# Editing a nanobody against the CutA1 divalent ion tolerance protein

The target was CutA1 from Comamonadaceae: MPAGADTPNLCVVTTTVGSAQDARRLAQAAVHARLAACVQVETITSHFRWEGAVQEEAEWRLTCKTAPRAAEALLALLDEQHPYALPEMVVQRLQASPAYGQWVDGEVAP

The starting nanobody was: QVQLQESGGGLVQAGGSLRLSCAASGSSSKPIFGGWYRQAPGKQREFVAISVASFTLYAGSVKGRFTISRDNAKNTVYLQMNSLEPEDTAVYYCNVFADVDEYWGQGTQVTVSA

This is the structural model for those sequences.
């Protein structure tokens, strides 16, 4: 019985910001704090309803790869440093390949 | 540019205590996080502690003996070191991250005699 097959070995935290500068700032902070092993940044277009109207905004999405033990601290860092009053903060608990999960675990603070 | 001033190192007998301080100056950017690393002779620099948001994280070898804290009003990071052991002998470096840049202190020597 592979004990690790049913237990998540990766957390992915997703958030969005309104500028490349904020995306870089949050990504650098998360990696340097050892709360994420990797942060990927993508440009996106968001369509959403706000204050009675549909909005269309260019944004930057951060996809943060971390160990399950660090997810709570990572969320706290991102929230504290976030430029939005109501930021997207989505956590996925996932199974990564063993080698990748092991690399992530080794790069994240104990 | 941020400049870091470390203080509080010195010689102490095993079982004793020291408190390290790291004051940041020279920039209006507020620190995002601060931490401590150490380097013993002939060894690589190793993580000791980090204070980030409302969390503190510690290397296993110091957990329960060391306490990191921050005073954001003074832009200062502290490391309270209790129950010191000879194995804690090292140069201790303050580490601060602000905006997109990482800053390091010059180091302060901690020597723990048997």
């Amino acid at each position: 019985m592979p004990a690790g097959a049913d237990t998540p070995n990766l957390c992915v935290v997703t958030t969005t910001v309104g500028s490349a500068q904020d995306a870089r700032r949050l990504a650098q902070a998360a990696v340097h704090a050892r709360l994420a092993a990797c942060v990927q940044v993508e440009t996106i277009t968001s369509h959403f309803r706000w204050e009675g109207a549909v909005q269309e905004e260019a944004e930057w999405r951060l996809t943060c790869k971390t160990a399950p033990r660090a997810a709570e601290a990572l969320l706290a860092l991102l929230d504290e440093q976030h430029p939005y009053a109501l930021p997207e903060m989505v956590v996925q608990r996932l199974q990564a390949s063993p080698a990748y999960g092991q690399w992530v675990d080794g790069e994240v603070a104990p | 540019q941020v400049q870091l001033q470390e203080s509080g190192g010195g010689l102490v007998q095993a079982g004793g205590s020291l408190r390290l301080s790291c004051a940041a100056s020279g920039s209006s950017s507020k620190p995002i996080f601060g931490g401590w690393y150490r380097q013993a002779p002939g060894k690589q620099r190793e993580f000791v502690a980090i204070s980030v948001a409302s969390f503190t994280l510690y290397a296993g070898s110091v957990k329960g003996r060391f306490t990191i804290s921050r005073d954001n009003a003074k832009n200062t990071v502290y490391l309270q070191m209790n129950s010191l052991e000879p194995e804690d002998t090292a140069v201790y470096y303050c580490n601060v991250f602000a905006d997109v840049d990482e800053y390091w202190g010059q180091g302060t020597q901690v020597t723990v005699s048997a």

The site lay on two target helices, one carrying Arg24, Arg25, Ala29, His32 and Ala33, the other Glu72, Ala73, Ala76 and Leu77, with Leu35 and Pro110 in nearby loops. Numbering is sequential along each chain and follows no antibody scheme. All structures and outcomes here were computed, and none was measured. Each design was made from the best so far, the incumbent, and compared with it.

## F97S

Serine replaced the binder's CDR3 residue Phe97, which rested against target Gln28, Ala29 and His32. The variant was expected to bind on par with the incumbent, and Phe97 stayed. Ser97 only grazed Ala29 and His32, and the contacts did not explain why losing the ring cost so little.

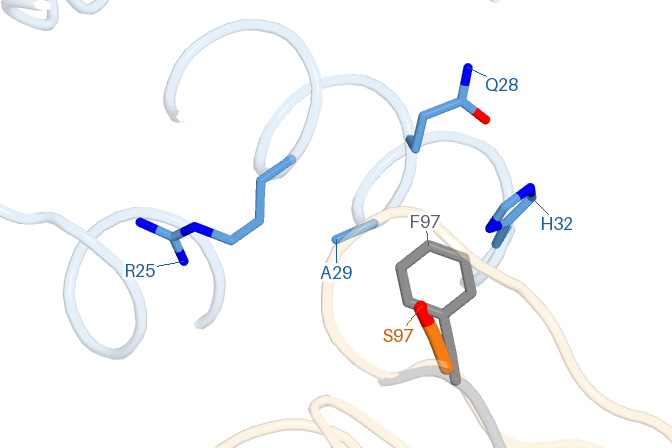
F97S beside target Arg25, Gln28, Ala29 and His32, with the old side chain gray, the new one orange and target residues blue. Dashes in these pictures mark polar contacts in a single prediction; the text goes by what most predictions agree on, which may be fewer bonds.

## F33M/V52Y

In CDR1, Phe33, which touched target Ala29, His32 and Ala33, became methionine. In CDR2, Val52, which touched target Leu35 and Leu77, became tyrosine. The predicted effect on binding was severely detrimental, and both edits were dropped. The variant could not be placed reliably on the target. Loss of the ring, crowding by tyrosine or both may have been responsible.

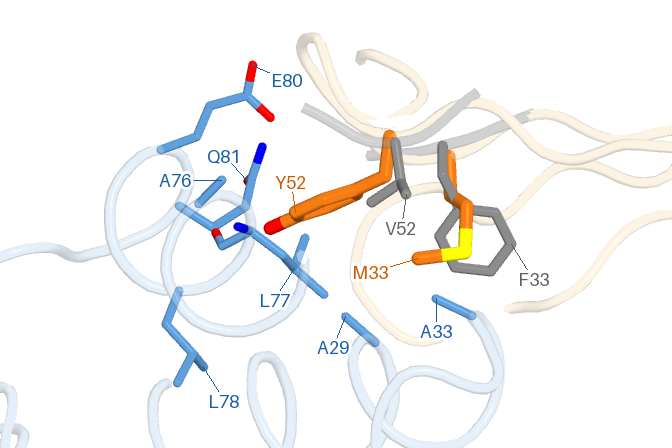
F33M/V52Y overlaid on the incumbent's pose, near target Ala29, Ala33, Ala76 and Leu77.

## I50L

Ile50 of CDR2, which contacted target Ala33, became leucine. Here predicted binding got better, and the design became the incumbent. Leu50 kept Ala33 and also reached target Leu35. Moving the side chain's branch farther from the backbone probably fitted this nonpolar patch better without adding volume.

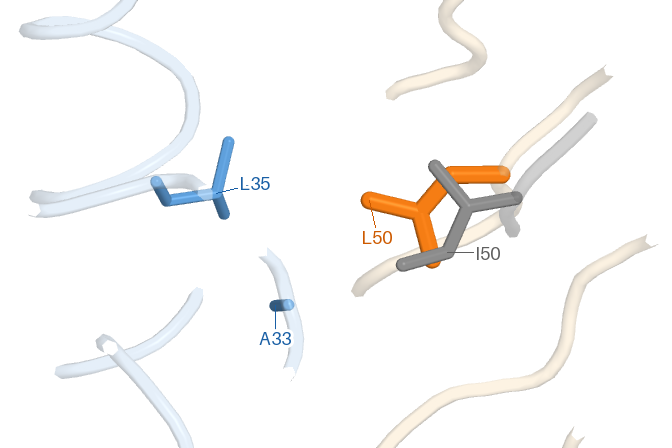
I50L beside target Ala33 and Leu35.

## I32V

Ile32 of CDR1, lying against target Ala29 and Gln81, was shortened to valine. Modelled affinity held about steady, and isoleucine was retained. Val32 touched only Gln81. Elsewhere, framework Phe47 gained target Ala109 while binder Val100 lost target Arg24, so gains and losses may have roughly cancelled.

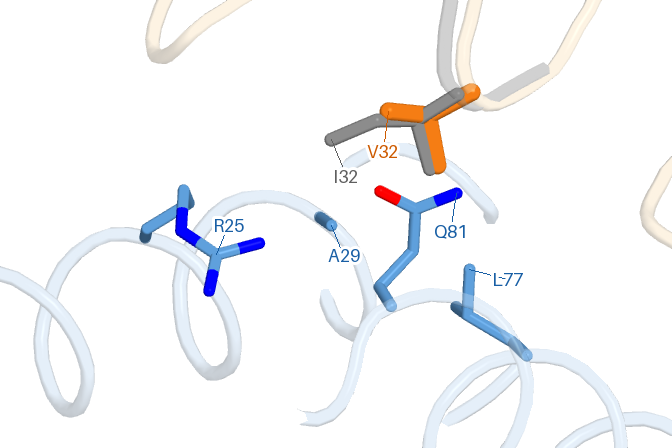
I32V among target Arg25, Ala29, Leu77 and Gln81.

## L50E

Glutamate replaced binder Leu50, which spanned target Ala33 and Leu35. The computed outcome was a steep decline in binding, so leucine stayed. Glu50 kept only Ala33. A carboxylate pays heavily to shed water, and these nonpolar side chains probably offered nothing in return.

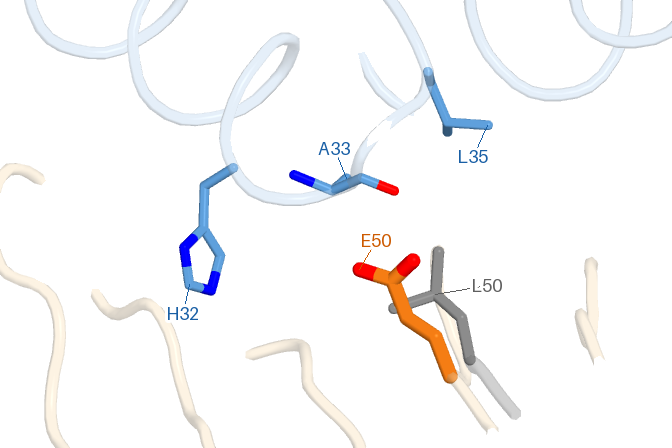
L50E beside target His32, Ala33 and Leu35.

## V100E

Val100 of CDR3, which leaned on target Arg24 and Arg25, became glutamate. Binding was expected to be stronger than the incumbent's, and the edit was carried forward. Glu100 lay against target Gln21 and Arg25, hydrogen-bonded to Gln21 and made a backbone hydrogen bond with Arg24. Binder Ile32 also gained target Leu77, and binder Phe47 gained target Ala109. An acid plausibly suited this polar, positively charged stretch, although no salt bridge appeared.

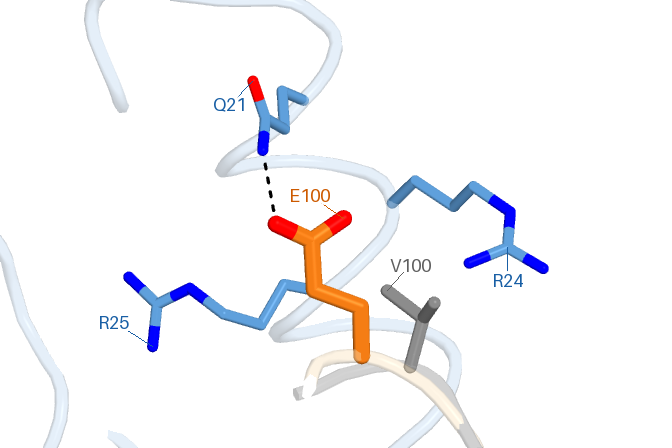
V100E beside target Gln21, Arg24 and Arg25.

## F55I/E102L

Phe55 of CDR2, which covered target Glu72, Ala73 and Ala76, became isoleucine. Glu102 of CDR3, which touched and hydrogen-bonded to target His32, became leucine. The predicted effect on binding was favorable, and both edits entered the incumbent.

Ile55 kept the same partners, Leu102 met His32 without the hydrogen bond, and binder Val52 lost target Leu35. Aliphatic side chains may have fitted these helix surfaces more comfortably, but neither edit could be credited alone.

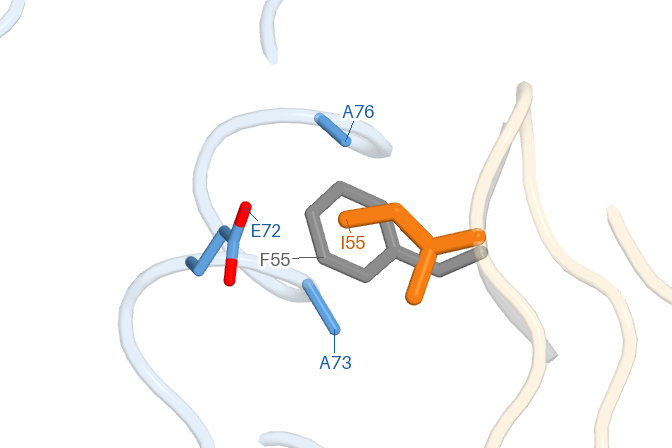
F55I beside target Glu72, Ala73 and Ala76.

## I55K/L102T

Binder Ile55, on target Glu72, Ala73 and Ala76, became lysine, while binder Leu102, on target His32, became threonine. With this pair, predicted binding got much worse, and neither was kept.

Lys55 retained its neighbors and formed a salt bridge with Glu72, and Thr102 hydrogen-bonded to His32. However, binder Phe33 lost target Ala29, and binder Glu100 lost all contact with target Gln21. The new polar bonds, which must compete with water, apparently did not repay what was given up.

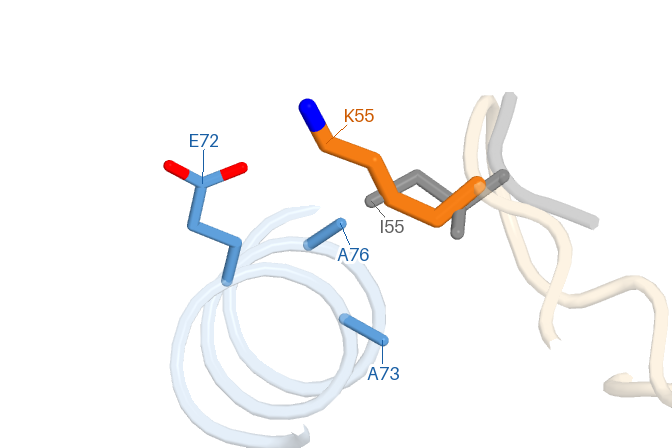
I55K beside target Glu72, Ala73 and Ala76.

## I55F/F97L

Binder Ile55, on target Glu72, Ala73 and Ala76, reverted to phenylalanine, and binder Phe97, on target Gln28, Ala29 and His32, became leucine. Modelled affinity declined sharply, and the incumbent stood.

Phe55 kept the same contacts, but Leu97 reached only Ala29. Binder Ile32 and Phe33 both lost Ala29, and Ile32 also lost target Leu77. The ring at 97 may have supported neighboring CDR1 packing, though the reversion could also have contributed.

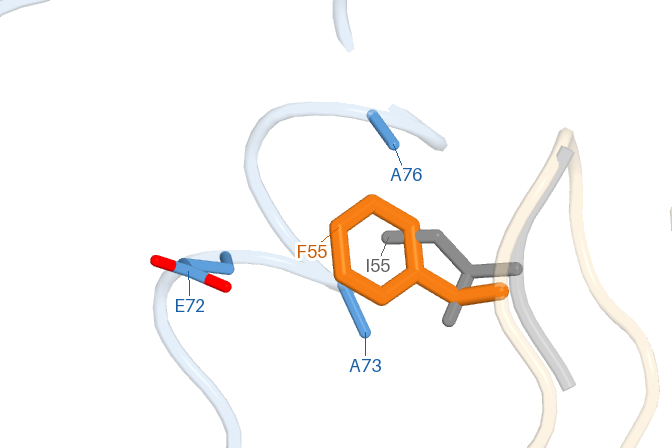
I55F beside target Glu72, Ala73 and Ala76.

## I55F/L57Y

The same reversion at 55 was paired with tyrosine in place of CDR2 Leu57, which only brushed target Leu35 and Ala73. The computed outcome was a large decline in binding, and the pair was discarded.

Phe55 again kept its partners, Tyr57 settled against target Leu35, Ala73 and Ala109, and binder Val52 regained Leu35. Yet binder Phe47, Leu50 and Ala53 lost target Ala109, Leu35 and Glu80, respectively. The larger rings seem to have made room at their neighbors' expense.

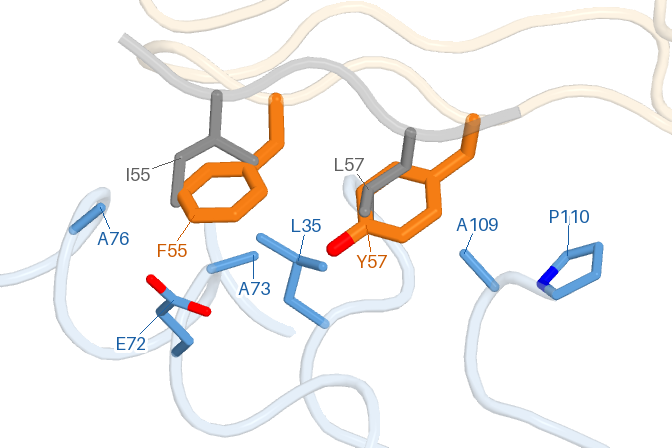
I55F/L57Y among target Leu35, Glu72, Ala73, Ala76, Ala109 and Pro110.

## A53D

Ala53 of CDR2, which sat against target Ala76 and Glu80, became aspartate. Binding was expected to be far weaker than the incumbent's, and alanine stayed. No dependable bound arrangement emerged. Repulsion from Glu80 was a likely cause, perhaps compounded by the extra bulk.

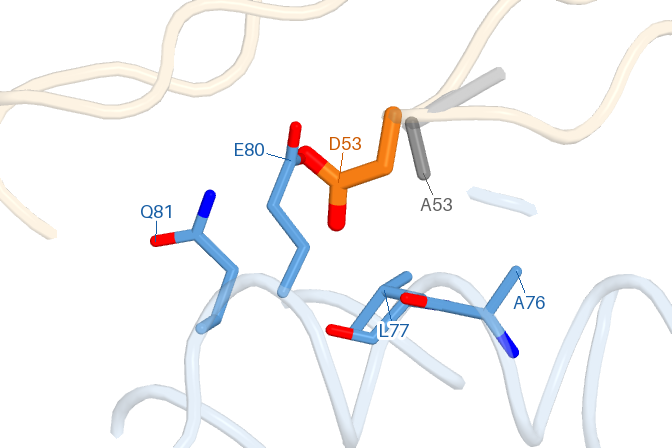
A53D overlaid on the incumbent's pose, near target Ala76, Leu77, Glu80 and Gln81.

## F33V

Valine replaced binder Phe33, which covered target Ala29, His32 and Ala33. The predicted effect on binding was strongly detrimental, and the edit was rejected. The modelled complex was too uncertain to assign contacts. Alanines leave room on a helix surface, and valine was probably too short to fill it as the ring had.

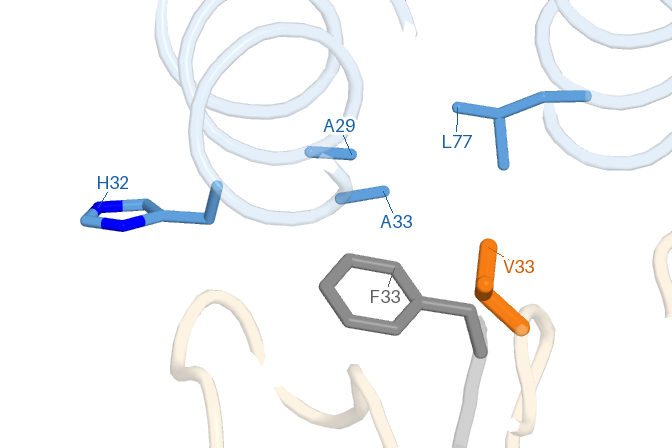
F33V near target Ala29, His32, Ala33 and Leu77.

## F33N/I55V

Binder Phe33, on that same patch, became asparagine, and binder Ile55, on target Glu72, Ala73 and Ala76, became valine. Predicted binding got far worse, leaving the incumbent unchanged. The nanobody's position was unresolved. Given F33V, losing the ring was a plausible cause, but the share of I55V remained unknown.

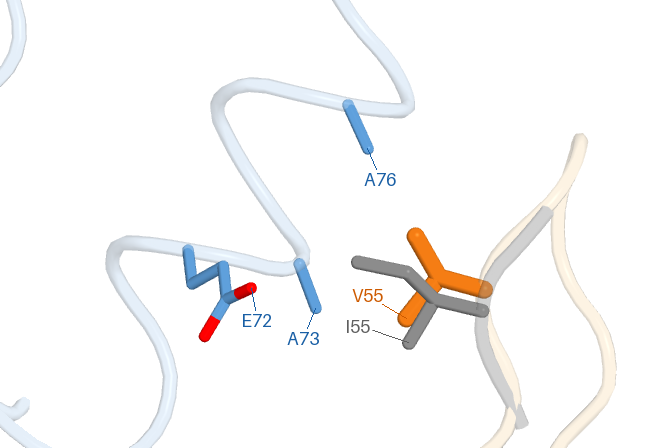
I55V near target Glu72, Ala73 and Ala76.

## E100I

Isoleucine replaced binder Glu100, which engaged target Gln21, Arg24 and Arg25. Modelled affinity declined, and glutamate was retained. Ile100 touched only Arg25, both hydrogen bonds disappeared, and binder Leu50 lost target Ala33. Together with V100E, this suggested that the position benefited from a polar partner for the target.

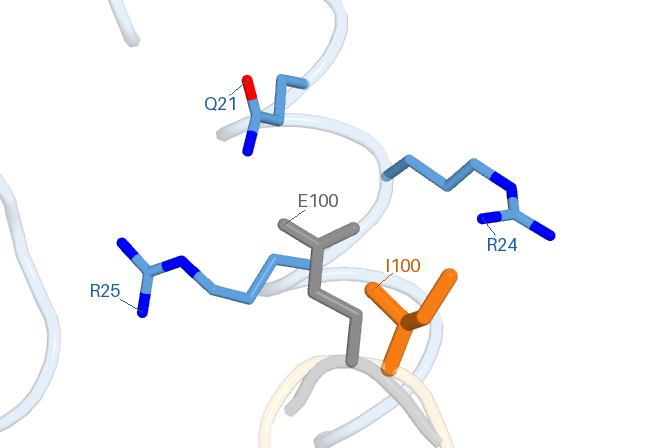
E100I beside target Gln21, Arg24 and Arg25.

## L102F

Binder Leu102, which rested on target His32, became phenylalanine. The computed outcome was a large drop in binding, so leucine stayed. No trustworthy placement was obtained. Aromatic rings can stack with histidine, but this one may have been too bulky where binder Phe33 and Phe97 already met His32.

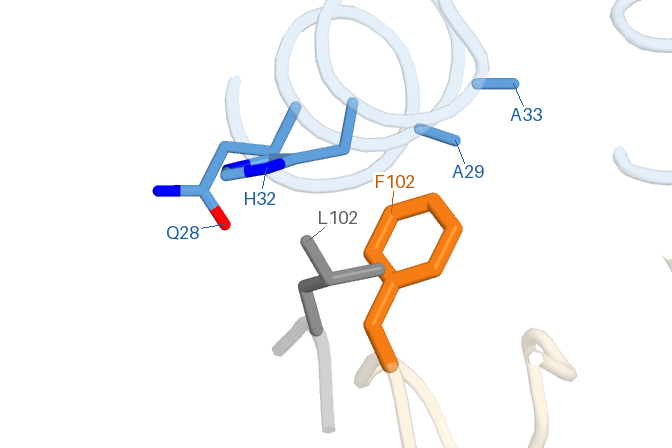
L102F near target Gln28, Ala29, His32 and Ala33.

## F97V

Binder Phe97, against target Gln28, Ala29 and His32, became valine. Binding was expected to be much weaker than the incumbent's, and phenylalanine was kept. The bound geometry was uncertain. Size alone could not explain the result, since serine had been tolerated in the starting design. Valine's branching next to the backbone may have been unsuitable, or the intervening edits may have made the ring more important.

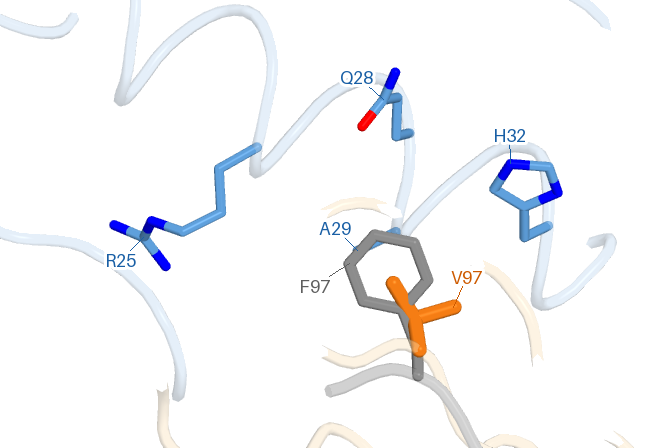
F97V near target Arg25, Gln28, Ala29 and His32.

## I50L/F55I/V100E/E102L

The best design carried these four edits, had a confidently modelled interface and was predicted to bind far better than the starting nanobody.

Its sequence was: QVQLQESGGGLVQAGGSLRLSCAASGSSSKPIFGGWYRQAPGKQREFVALSVASITLYAGSVKGRFTISRDNAKNTVYLQMNSLEPEDTAVYYCNVFADEDLYWGQGTQVTVSA

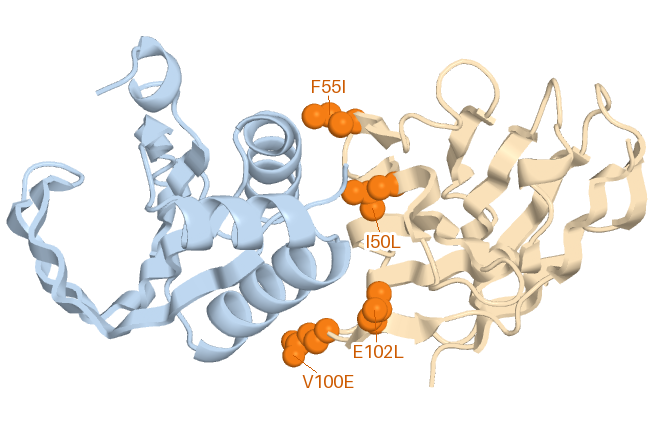
The final complex, with the target pale blue, the binder pale orange and side chains that differ from the start as orange spheres.

## What the target wants from a binder

The predictions favored a largely nonpolar binder surface over the target's alanine-rich helices. At its center, binder Phe33 and Phe97 covered target Ala29 and His32. Every design lacking Phe33 fared much worse, as did the later ones lacking Phe97, whereas binder position 32 accepted isoleucine or valine.

Around these rings, the models preferred modest aliphatic side chains on the binder: Leu50 across target Ala33 and Leu35, a small Ala53 by target Glu80, and Ile55 and Leu102, adopted as a pair. Binder Val52 and Phe47 extended the surface to target Leu77 and Pro110. An acid was favored at binder position 100, facing target Gln21, Arg24 and Arg25.

The predictions argued against acids at binder positions 50 and 53, a nonpolar residue at 100 and phenylalanine at 102. Less certainly, because the edits came in pairs, they also disfavored aromatic bulk at 52, 55 and 57, and trading nonpolar contact at 55 and 102 for polar bonds.